# Mutating a minibinder against toxin CcdB

The target is toxin CcdB from Betaproteobacteria.

Target sequence: MQYDVFDNPSPRTRDTYPYVLDIQSDLLRSLPTRMVAPLAATSLAASQLPSRLCPVIPINGRKLTLVPFEAAPLDKRFLKKSIANAKNRADDIVAAMDAVISGI

Starting binder sequence: MTLFEKLEKAGKEAIEKAKTPEEKEKAKRAYYRYYKGLEMAYRRALAGEGYNEHSFLSSEELKEIINQ

Backbone model:
């Protein structure tokens, strides 16, 4: 479901990006993939990204940074159990994604 | 069939299924956002900049997903 948060299925990047955020509309649920953007640990040194484009989102008491520039499709079979849903931050998430998609 | 081709089909189906102007606009917007996100990911894949330890997905991982 849109705004669901999942554990990052990739062991390689899981320390930097513990979770991924599903940003895909459910109108496109027939696709074998979900468009996700990673949620970075707040200690990420790559925080040189503009702060307006990378909002901080609390997930289960942990502060994480959305990284829209890293949005990518993932096979939905890797996205099994949602651990949270960030729909209460939908306006900030959409604004950040729209800004990145449109360019600055 | 590439992911771009699958997206085009899914987007057309969602727009065609819309029963109201509001639903049609939502379907068009959903298609546009996914298309632009996929285009952005594809450009990263084409850049051929090798694996970066801070990249969420490598260029090769993105190519595999897009060209399934």
């Amino acid at each position: 479901m849109q705004y669901d948060v999942f554990d990052n299925p990739s062991p390689r990047t899981r320390d930097t990006y513990p979770y991924v955020l599903d940003i895909q509309s459910d109108l496109l649920r027939s696709l074998p993939t979900r468009m996700v953007a990673p949620l970075a640990a707040t200690s990420l040194a790559a925080s040189q990204l503009p702060s307006r484009l990378c909002p901080v989102i609390p997930i289960n008491g942990r502060k994480l940074t959305l990284v829209p520039f890293e949005a990518a499709p993932l096979d939905k079979r890797f996205l099994k159990k949602s651990i949270a849903n960030a729909k209460n931050r939908a306006d900030d998430i959409v604004a950040a994604m729209d800004a990145v998609i449109s360019g600055i | 069939m590439t992911l771009f081709e699958k997206l085009e089909k899914a987007g057309k189906e969602a727009i065609e299924k819309a029963k109201t102007p509001e639903e049609k606009e939502k379907a068009k917007r959903a298609y546009y956002r996914y298309y632009k996100g996929l285009e952005m990911a594809y450009r990263r894949a084409l850049a051929g900049e090798g694996y970066n330890e801070h990249s969420f997905l490598s260029s090769e991982e993105l190519k595999e997903i897009i060209n399934q």

All structures and binding effects described here are computed predictions, and none has been measured.

## Mutant 1

With A14F in binder helix 1 and L57Y in the loop before helix 3, computed binding goes down. F14 packs against target L27, which alanine only grazed, but Y57 keeps only target A72 of leucine's two partners, A72 and L74. Binder F56 also loses its contact with target V36 and its backbone hydrogen bond to target E70, suggesting that tyrosine disturbs the loop.

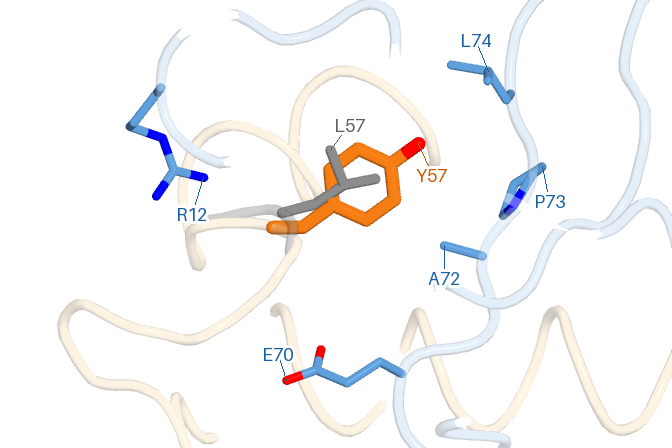
L57Y near target A72 and L74, with the old side chain in gray, the new one in orange and target residues in blue. In every panel, a dashed line is a polar contact in that particular model; some don't hold up in repeat predictions, and the text doesn't count them.

## Mutant 2

R44L in helix 2 and L62M in helix 3 come out behind in the prediction. Binder R44 hydrogen-bonds to the backbone of target F69 and A71 and packs against E70. Leucine has no side-chain donor and only brushes F69, a loss that probably outweighs M62's new contact with target P73.

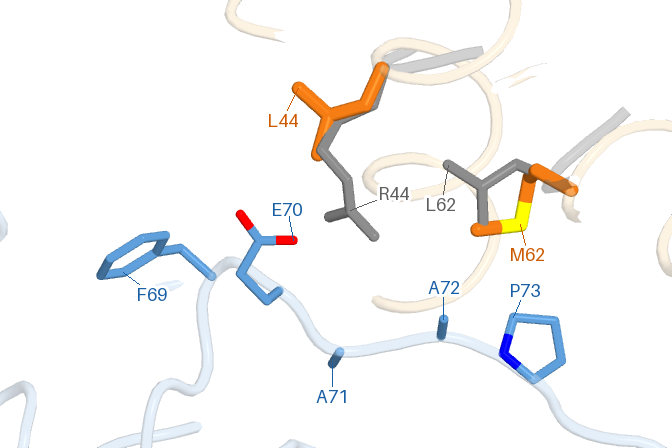
R44L and L62M with target residues F69 to P73.

## Mutant 3

Combining L7Q in helix 1, A30D in helix 2 and L57F lowers computed binding. Q7 still rests on target L31. D30 gains a hydrogen bond to target S25 but places a charge against hydrophobic target L27. Like tyrosine, F57 loses target L74, so an aromatic ring may fit here less well than leucine.

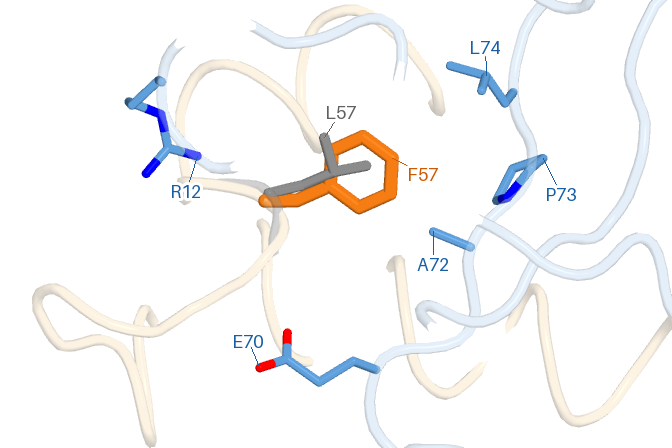
L57F beside target A72, P73 and L74.

## Mutant 4

G11A in helix 1, L38F in helix 2 and Y51S in the loop leave computed binding about level. Position 11 still just grazes target L28, F38 gives up leucine's packing on target P73, and S51 lets go of target R12. Gains elsewhere, including binder L7 against target L28, may compensate.

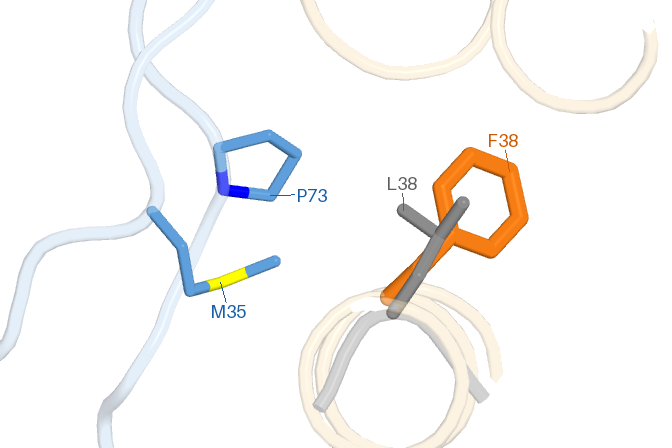
L38F with target M35 and P73.

## Mutant 5

The mutant carrying K6R in helix 1 and A30G and Y32A in helix 2 falls behind in the prediction. R6 packs on target P32 as lysine did. G30 and A32 shed faint contacts with target L27 and I101, respectively, and binder L57 loses target A72. These small changes offer no clear explanation, though glycine may destabilize the helix.

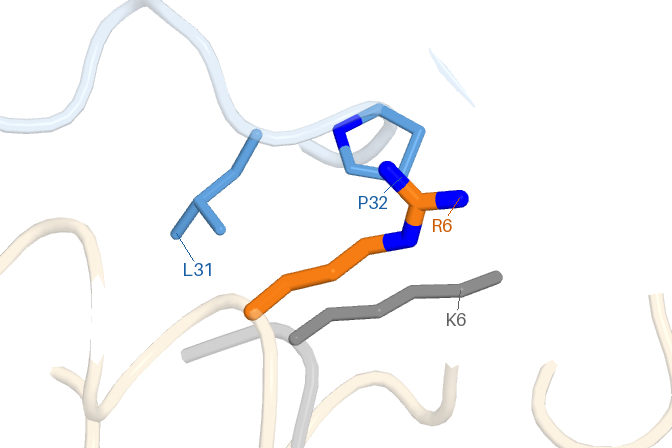
K6R next to target L31 and P32.

## Mutant 6

When the loop takes Y51Q and E53P, computed binding goes up, and this mutant becomes the incumbent, the design to beat. Q51 gives up tyrosine's packing on target R12, and position 53 has no stable target contact before or after. The contacts do not explain the gain. Proline may stiffen the loop in a useful shape, but its effect is not isolated.

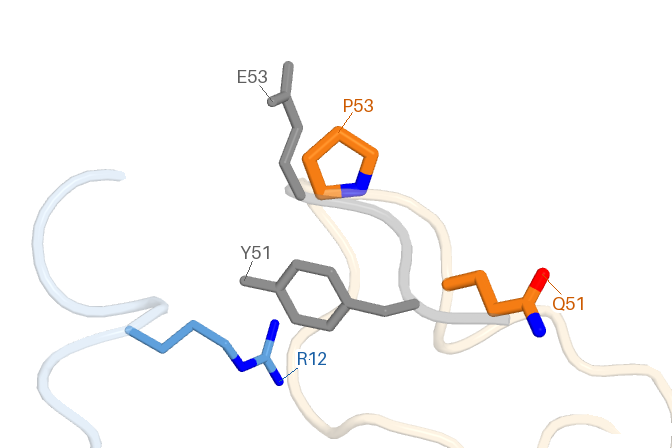
Y51Q and E53P, shown with target R12.

## Mutant 7

G37L in helix 2, G50K in the loop and I65A in helix 3 come out about even with the incumbent in the prediction and are not kept. L37 packs against target M35 and I101, which glycine hardly reached. K50 makes no lasting contact, and A65 stays on target P73. The smaller side chain at 65, or binder M40's loss of target F69, may offset the new packing.

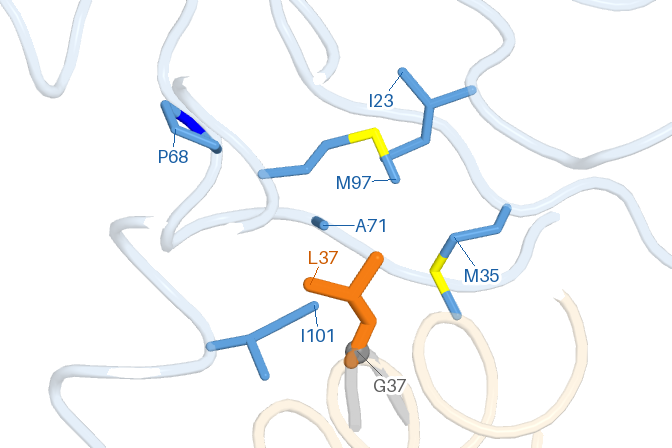
G37L among target I23, M35, M97 and I101.

## Mutant 8

With Y34K in helix 2 and H54E and F56L in the loop, computed binding drops sharply, and no reliable bound arrangement emerges. In the incumbent, Y34 packs against target Q24, L28, L31 and M35 and hydrogen-bonds to T33. F56 nestles among target residues including Y17, V20, V36 and P38, while H54's backbone bonds to Y17. Losing both aromatic anchors is a likely cause, although the mutations cannot be separated.

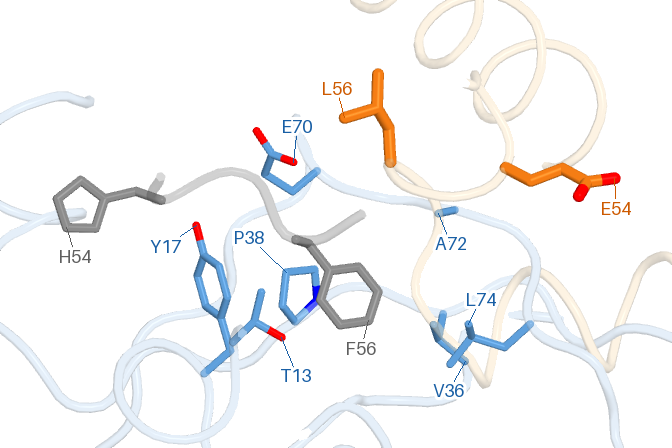
F56L and H54E laid onto the earlier design's pose, near target Y17, V36, P38 and E70.

## Mutant 9

A30M and Y31H, neighbors in helix 2, come out far behind in the prediction, with the binder's placement left uncertain. In the incumbent, A30 packs on target L28 and Y31 only skims it. Methionine may be too long for the space alanine occupies, though histidine could also contribute.

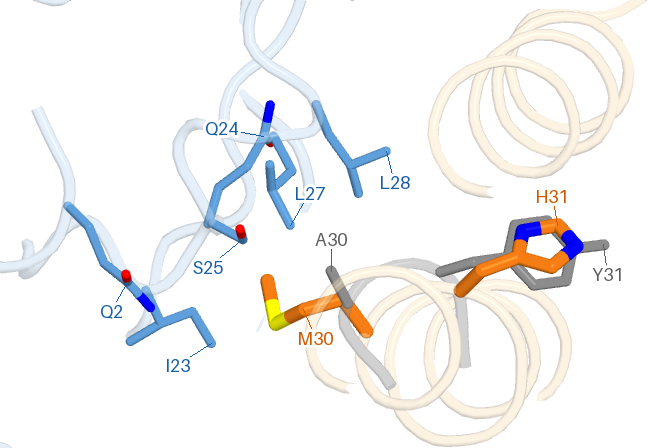
A30M and Y31H laid onto the earlier design's pose, near target S25, L27 and L28.

## Mutant 10

L3I in helix 1 together with A30Q sends computed binding far down. I3 keeps leucine's contacts with target T33 and P73, whereas Q30 packs on target S25 and L27 instead of L28. Every replacement for A30 so far belongs to a losing mutant, suggesting a snug site that suits a methyl group.

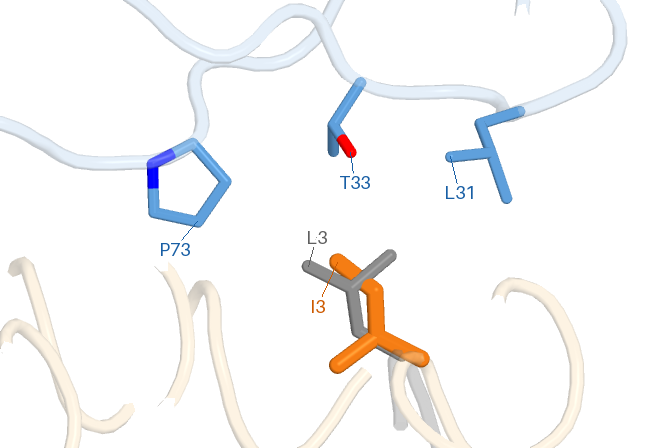
L3I with target L31, T33 and P73.

## Mutant 11

R33Y and R44P in helix 2, with L57R, put the mutant far behind in the prediction. Y33 reduces a salt bridge with target D98 to a hydrogen bond. P44 loses all of arginine's stable contacts and may distort the helix. R57 bonds to the target F69 backbone and pairs with E70 but leaves L74, and its new interactions evidently fail to cover the losses.

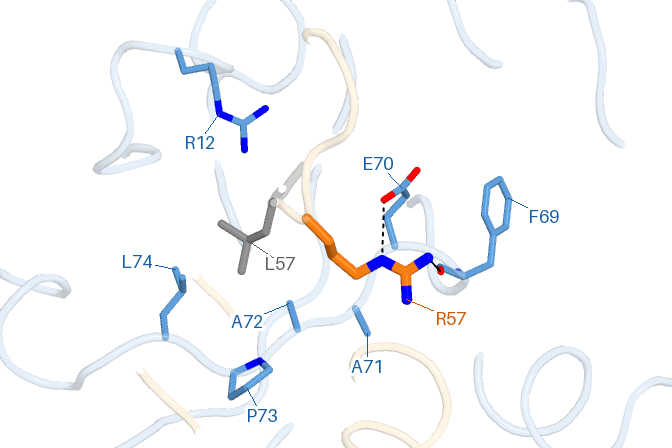
L57R with target F69, E70, A72 and L74.

## Mutant 12

Computed binding goes down with M40N and R44K, both in helix 2. N40 hydrogen-bonds to the target F69 backbone but loses methionine's hydrophobic packing on F69 and V100. K44 keeps the F69 bond and forms a salt bridge with target E70, yet misses A71. Arginine's broad guanidinium group may be better at spanning both backbone sites.

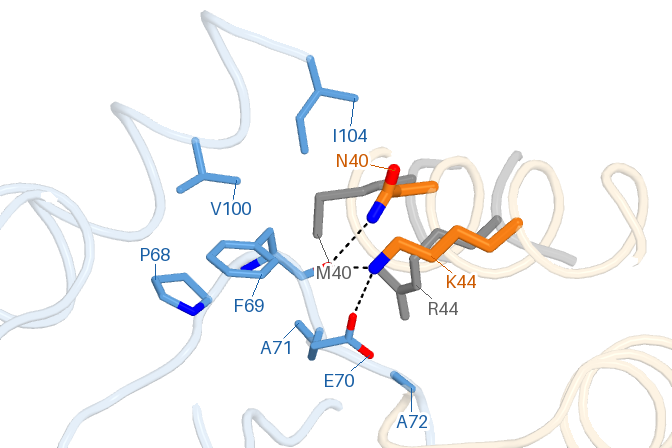
M40N and R44K near target F69, E70, A71 and V100.

## Mutant 13

F56W in the loop and E61Q in helix 3 trail the incumbent in the prediction. W56 retains much of phenylalanine's pocket and reaches target N8, but both it and binder L57 lose target A72 and L74, as if the larger ring shifts the loop. Neutral Q61 also forfeits the salt bridge with target R12.

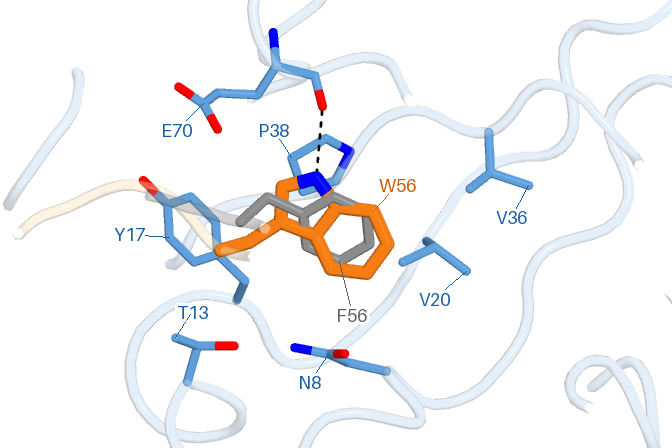
F56W among target N8, Y17, V20, V36 and P38.

## Mutant 14

L3I, A41R in helix 2 and F56Y bring a large fall in computed binding and leave no trustworthy model of the complex. In the incumbent, L3 rests on target T33 and P73, and A41 lightly touches target A71, A72 and P73, where arginine may not fit. Y56 would add a hydroxyl to a largely hydrophobic pocket. No single cause is established.

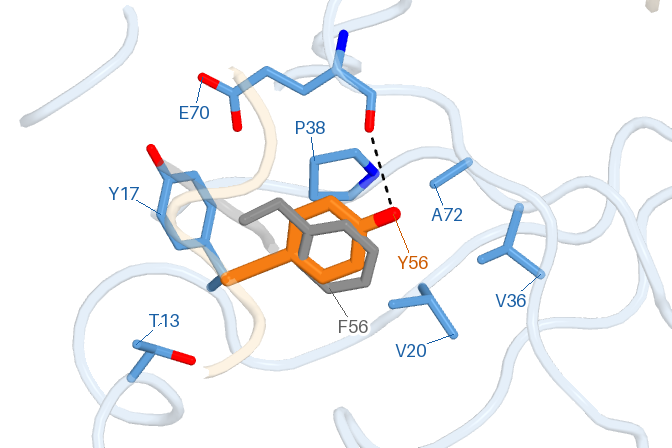
F56Y with target Y17, V20, V36 and P38.

## Mutant 15

A14V, G37L and I65V, one in each helix, come out ahead in the prediction, and the incumbent now carries them along with Y51Q and E53P. V14 turns a glancing contact with target L27 into packing. L37 fills space against target M35, M97 and I101, binder L38 gains M35, and V65 retains target P73. Added hydrophobic burial is a plausible reason, but G37L brought no net gain in mutant 7, so the credit belongs to the combination.

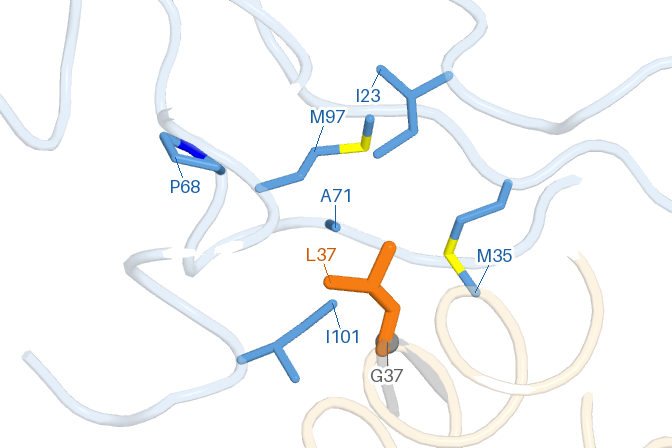
G37L against target M35, M97 and I101.

## Mutant 16

Y31K, Q51Y and H54S leave computed binding essentially unchanged, and the incumbent stays. K31 skims target L28 as tyrosine did, and position 51 has no stable contact in either form. S54 preserves the hydrogen bond to target Y17, which comes from the binder's backbone and so need not depend on histidine.

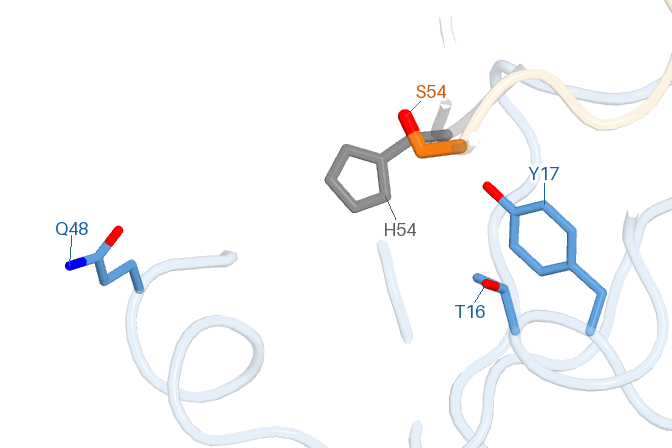
H54S near target T16 and Y17.

## Mutant 17

Pairing R33Q with L57Y makes computed binding go down. Q33 still packs on target I101 but has no charge to pair with D98. Y57 again keeps target A72 and loses L74, and binder L38 loses target M35. Both mutations remove an interaction, so either could be responsible.

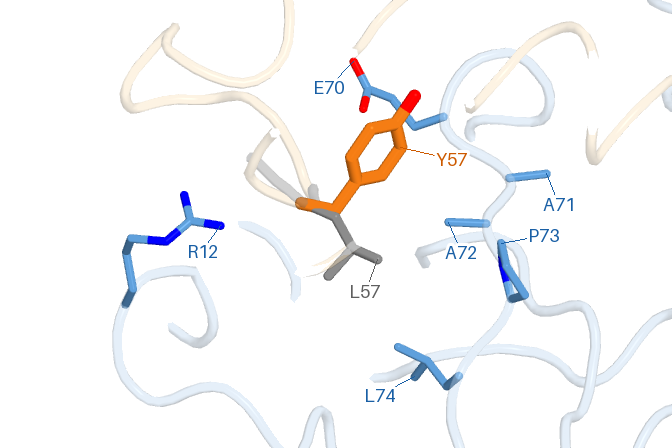
L57Y with target E70, A72 and L74.

## Mutant 18

Y32F, R33L and L38F, all in helix 2, finish far behind in the prediction. F32 keeps target I101, and F38 keeps target P73 but loses M35. L33 adds packing on target M97 while abandoning the D98 salt bridge. Because L38F was tolerated in mutant 4, the lost charge is a leading suspect, although the ring may fit less well beside binder L37.

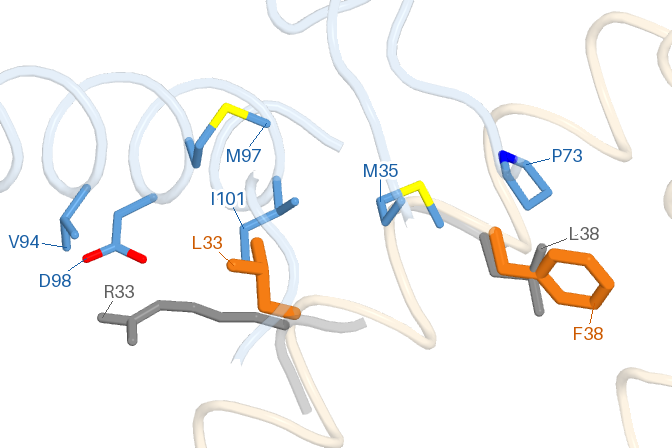
R33L and L38F with target M35, P73, M97, D98 and I101.

## Mutant 19

With L3I and E61P, the mutant comes out behind in the prediction. I3 again keeps target T33 and P73. P61 exchanges the salt bridge with target R12 for packing on L74 and F78, while binder F56 and L57 both lose target A72. The missing charge pair and proline's strain on helix 3 are plausible causes.

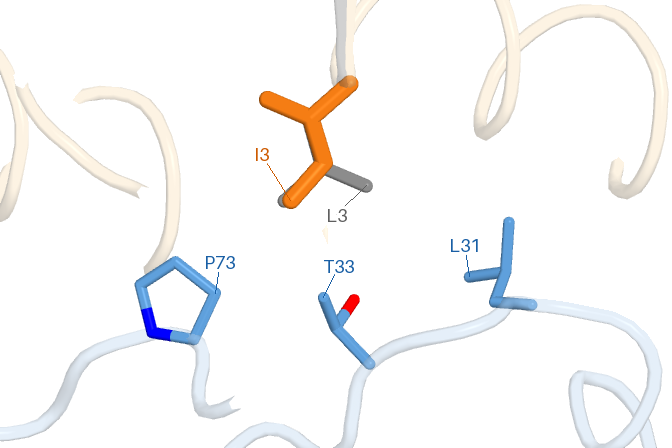
L3I beside target L31, T33 and P73.

## The final design

Mutant 15 is the best design overall, carrying A14V, G37L, Y51Q, E53P and I65V. It comes out far ahead of the starting binder in the prediction, and its interface is modelled with confidence.

Final binder sequence: MTLFEKLEKAGKEVIEKAKTPEEKEKAKRAYYRYYKLLEMAYRRALAGEGQNPHSFLSSEELKEVINQ

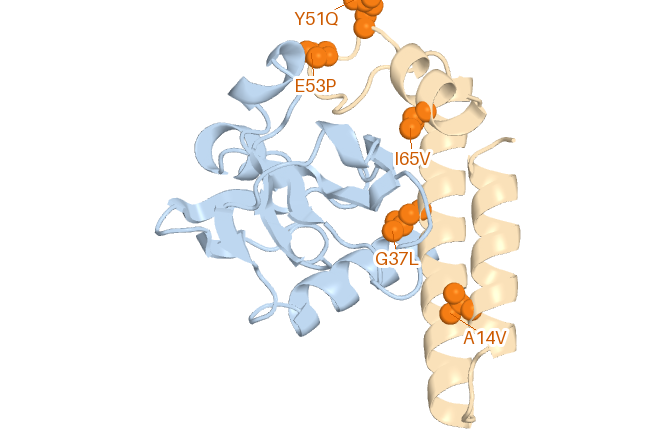
The whole final complex, with the target in pale blue, the binder in pale orange and side chains that differ from the start as orange spheres.

## What CcdB wants from a binder

Every mutant combines mutations, so these preferences are inferences. The predictions favor two aromatic anchors on the binder: Y34 against target L28, L31 and M35, and F56 in the pocket lined by target Y17, V20, V36 and P38. Around them, they favor aliphatic side chains: L3 on target T33 and P73, V14 on target L27, L37 on target M35, M97 and I101, M40 on target V100, L57 on target A72 and L74, and V65 on target P73.

The favored polar contacts are binder R33 with target D98, binder E61 with target R12, and binder R44 with the backbone of target F69 and A71. Binder positions 31, 51 and 54 accept some variation, and proline at 53 accompanies a predicted gain that contacts do not explain.

The predictions argue against replacing the anchors, removing those charges, putting rings or arginine at binder position 57, or exchanging the small alanines at 30 and, on thinner evidence, 41. Computed binding is best where modest hydrophobic side chains fill gaps while the anchors and charge pairs stay in place.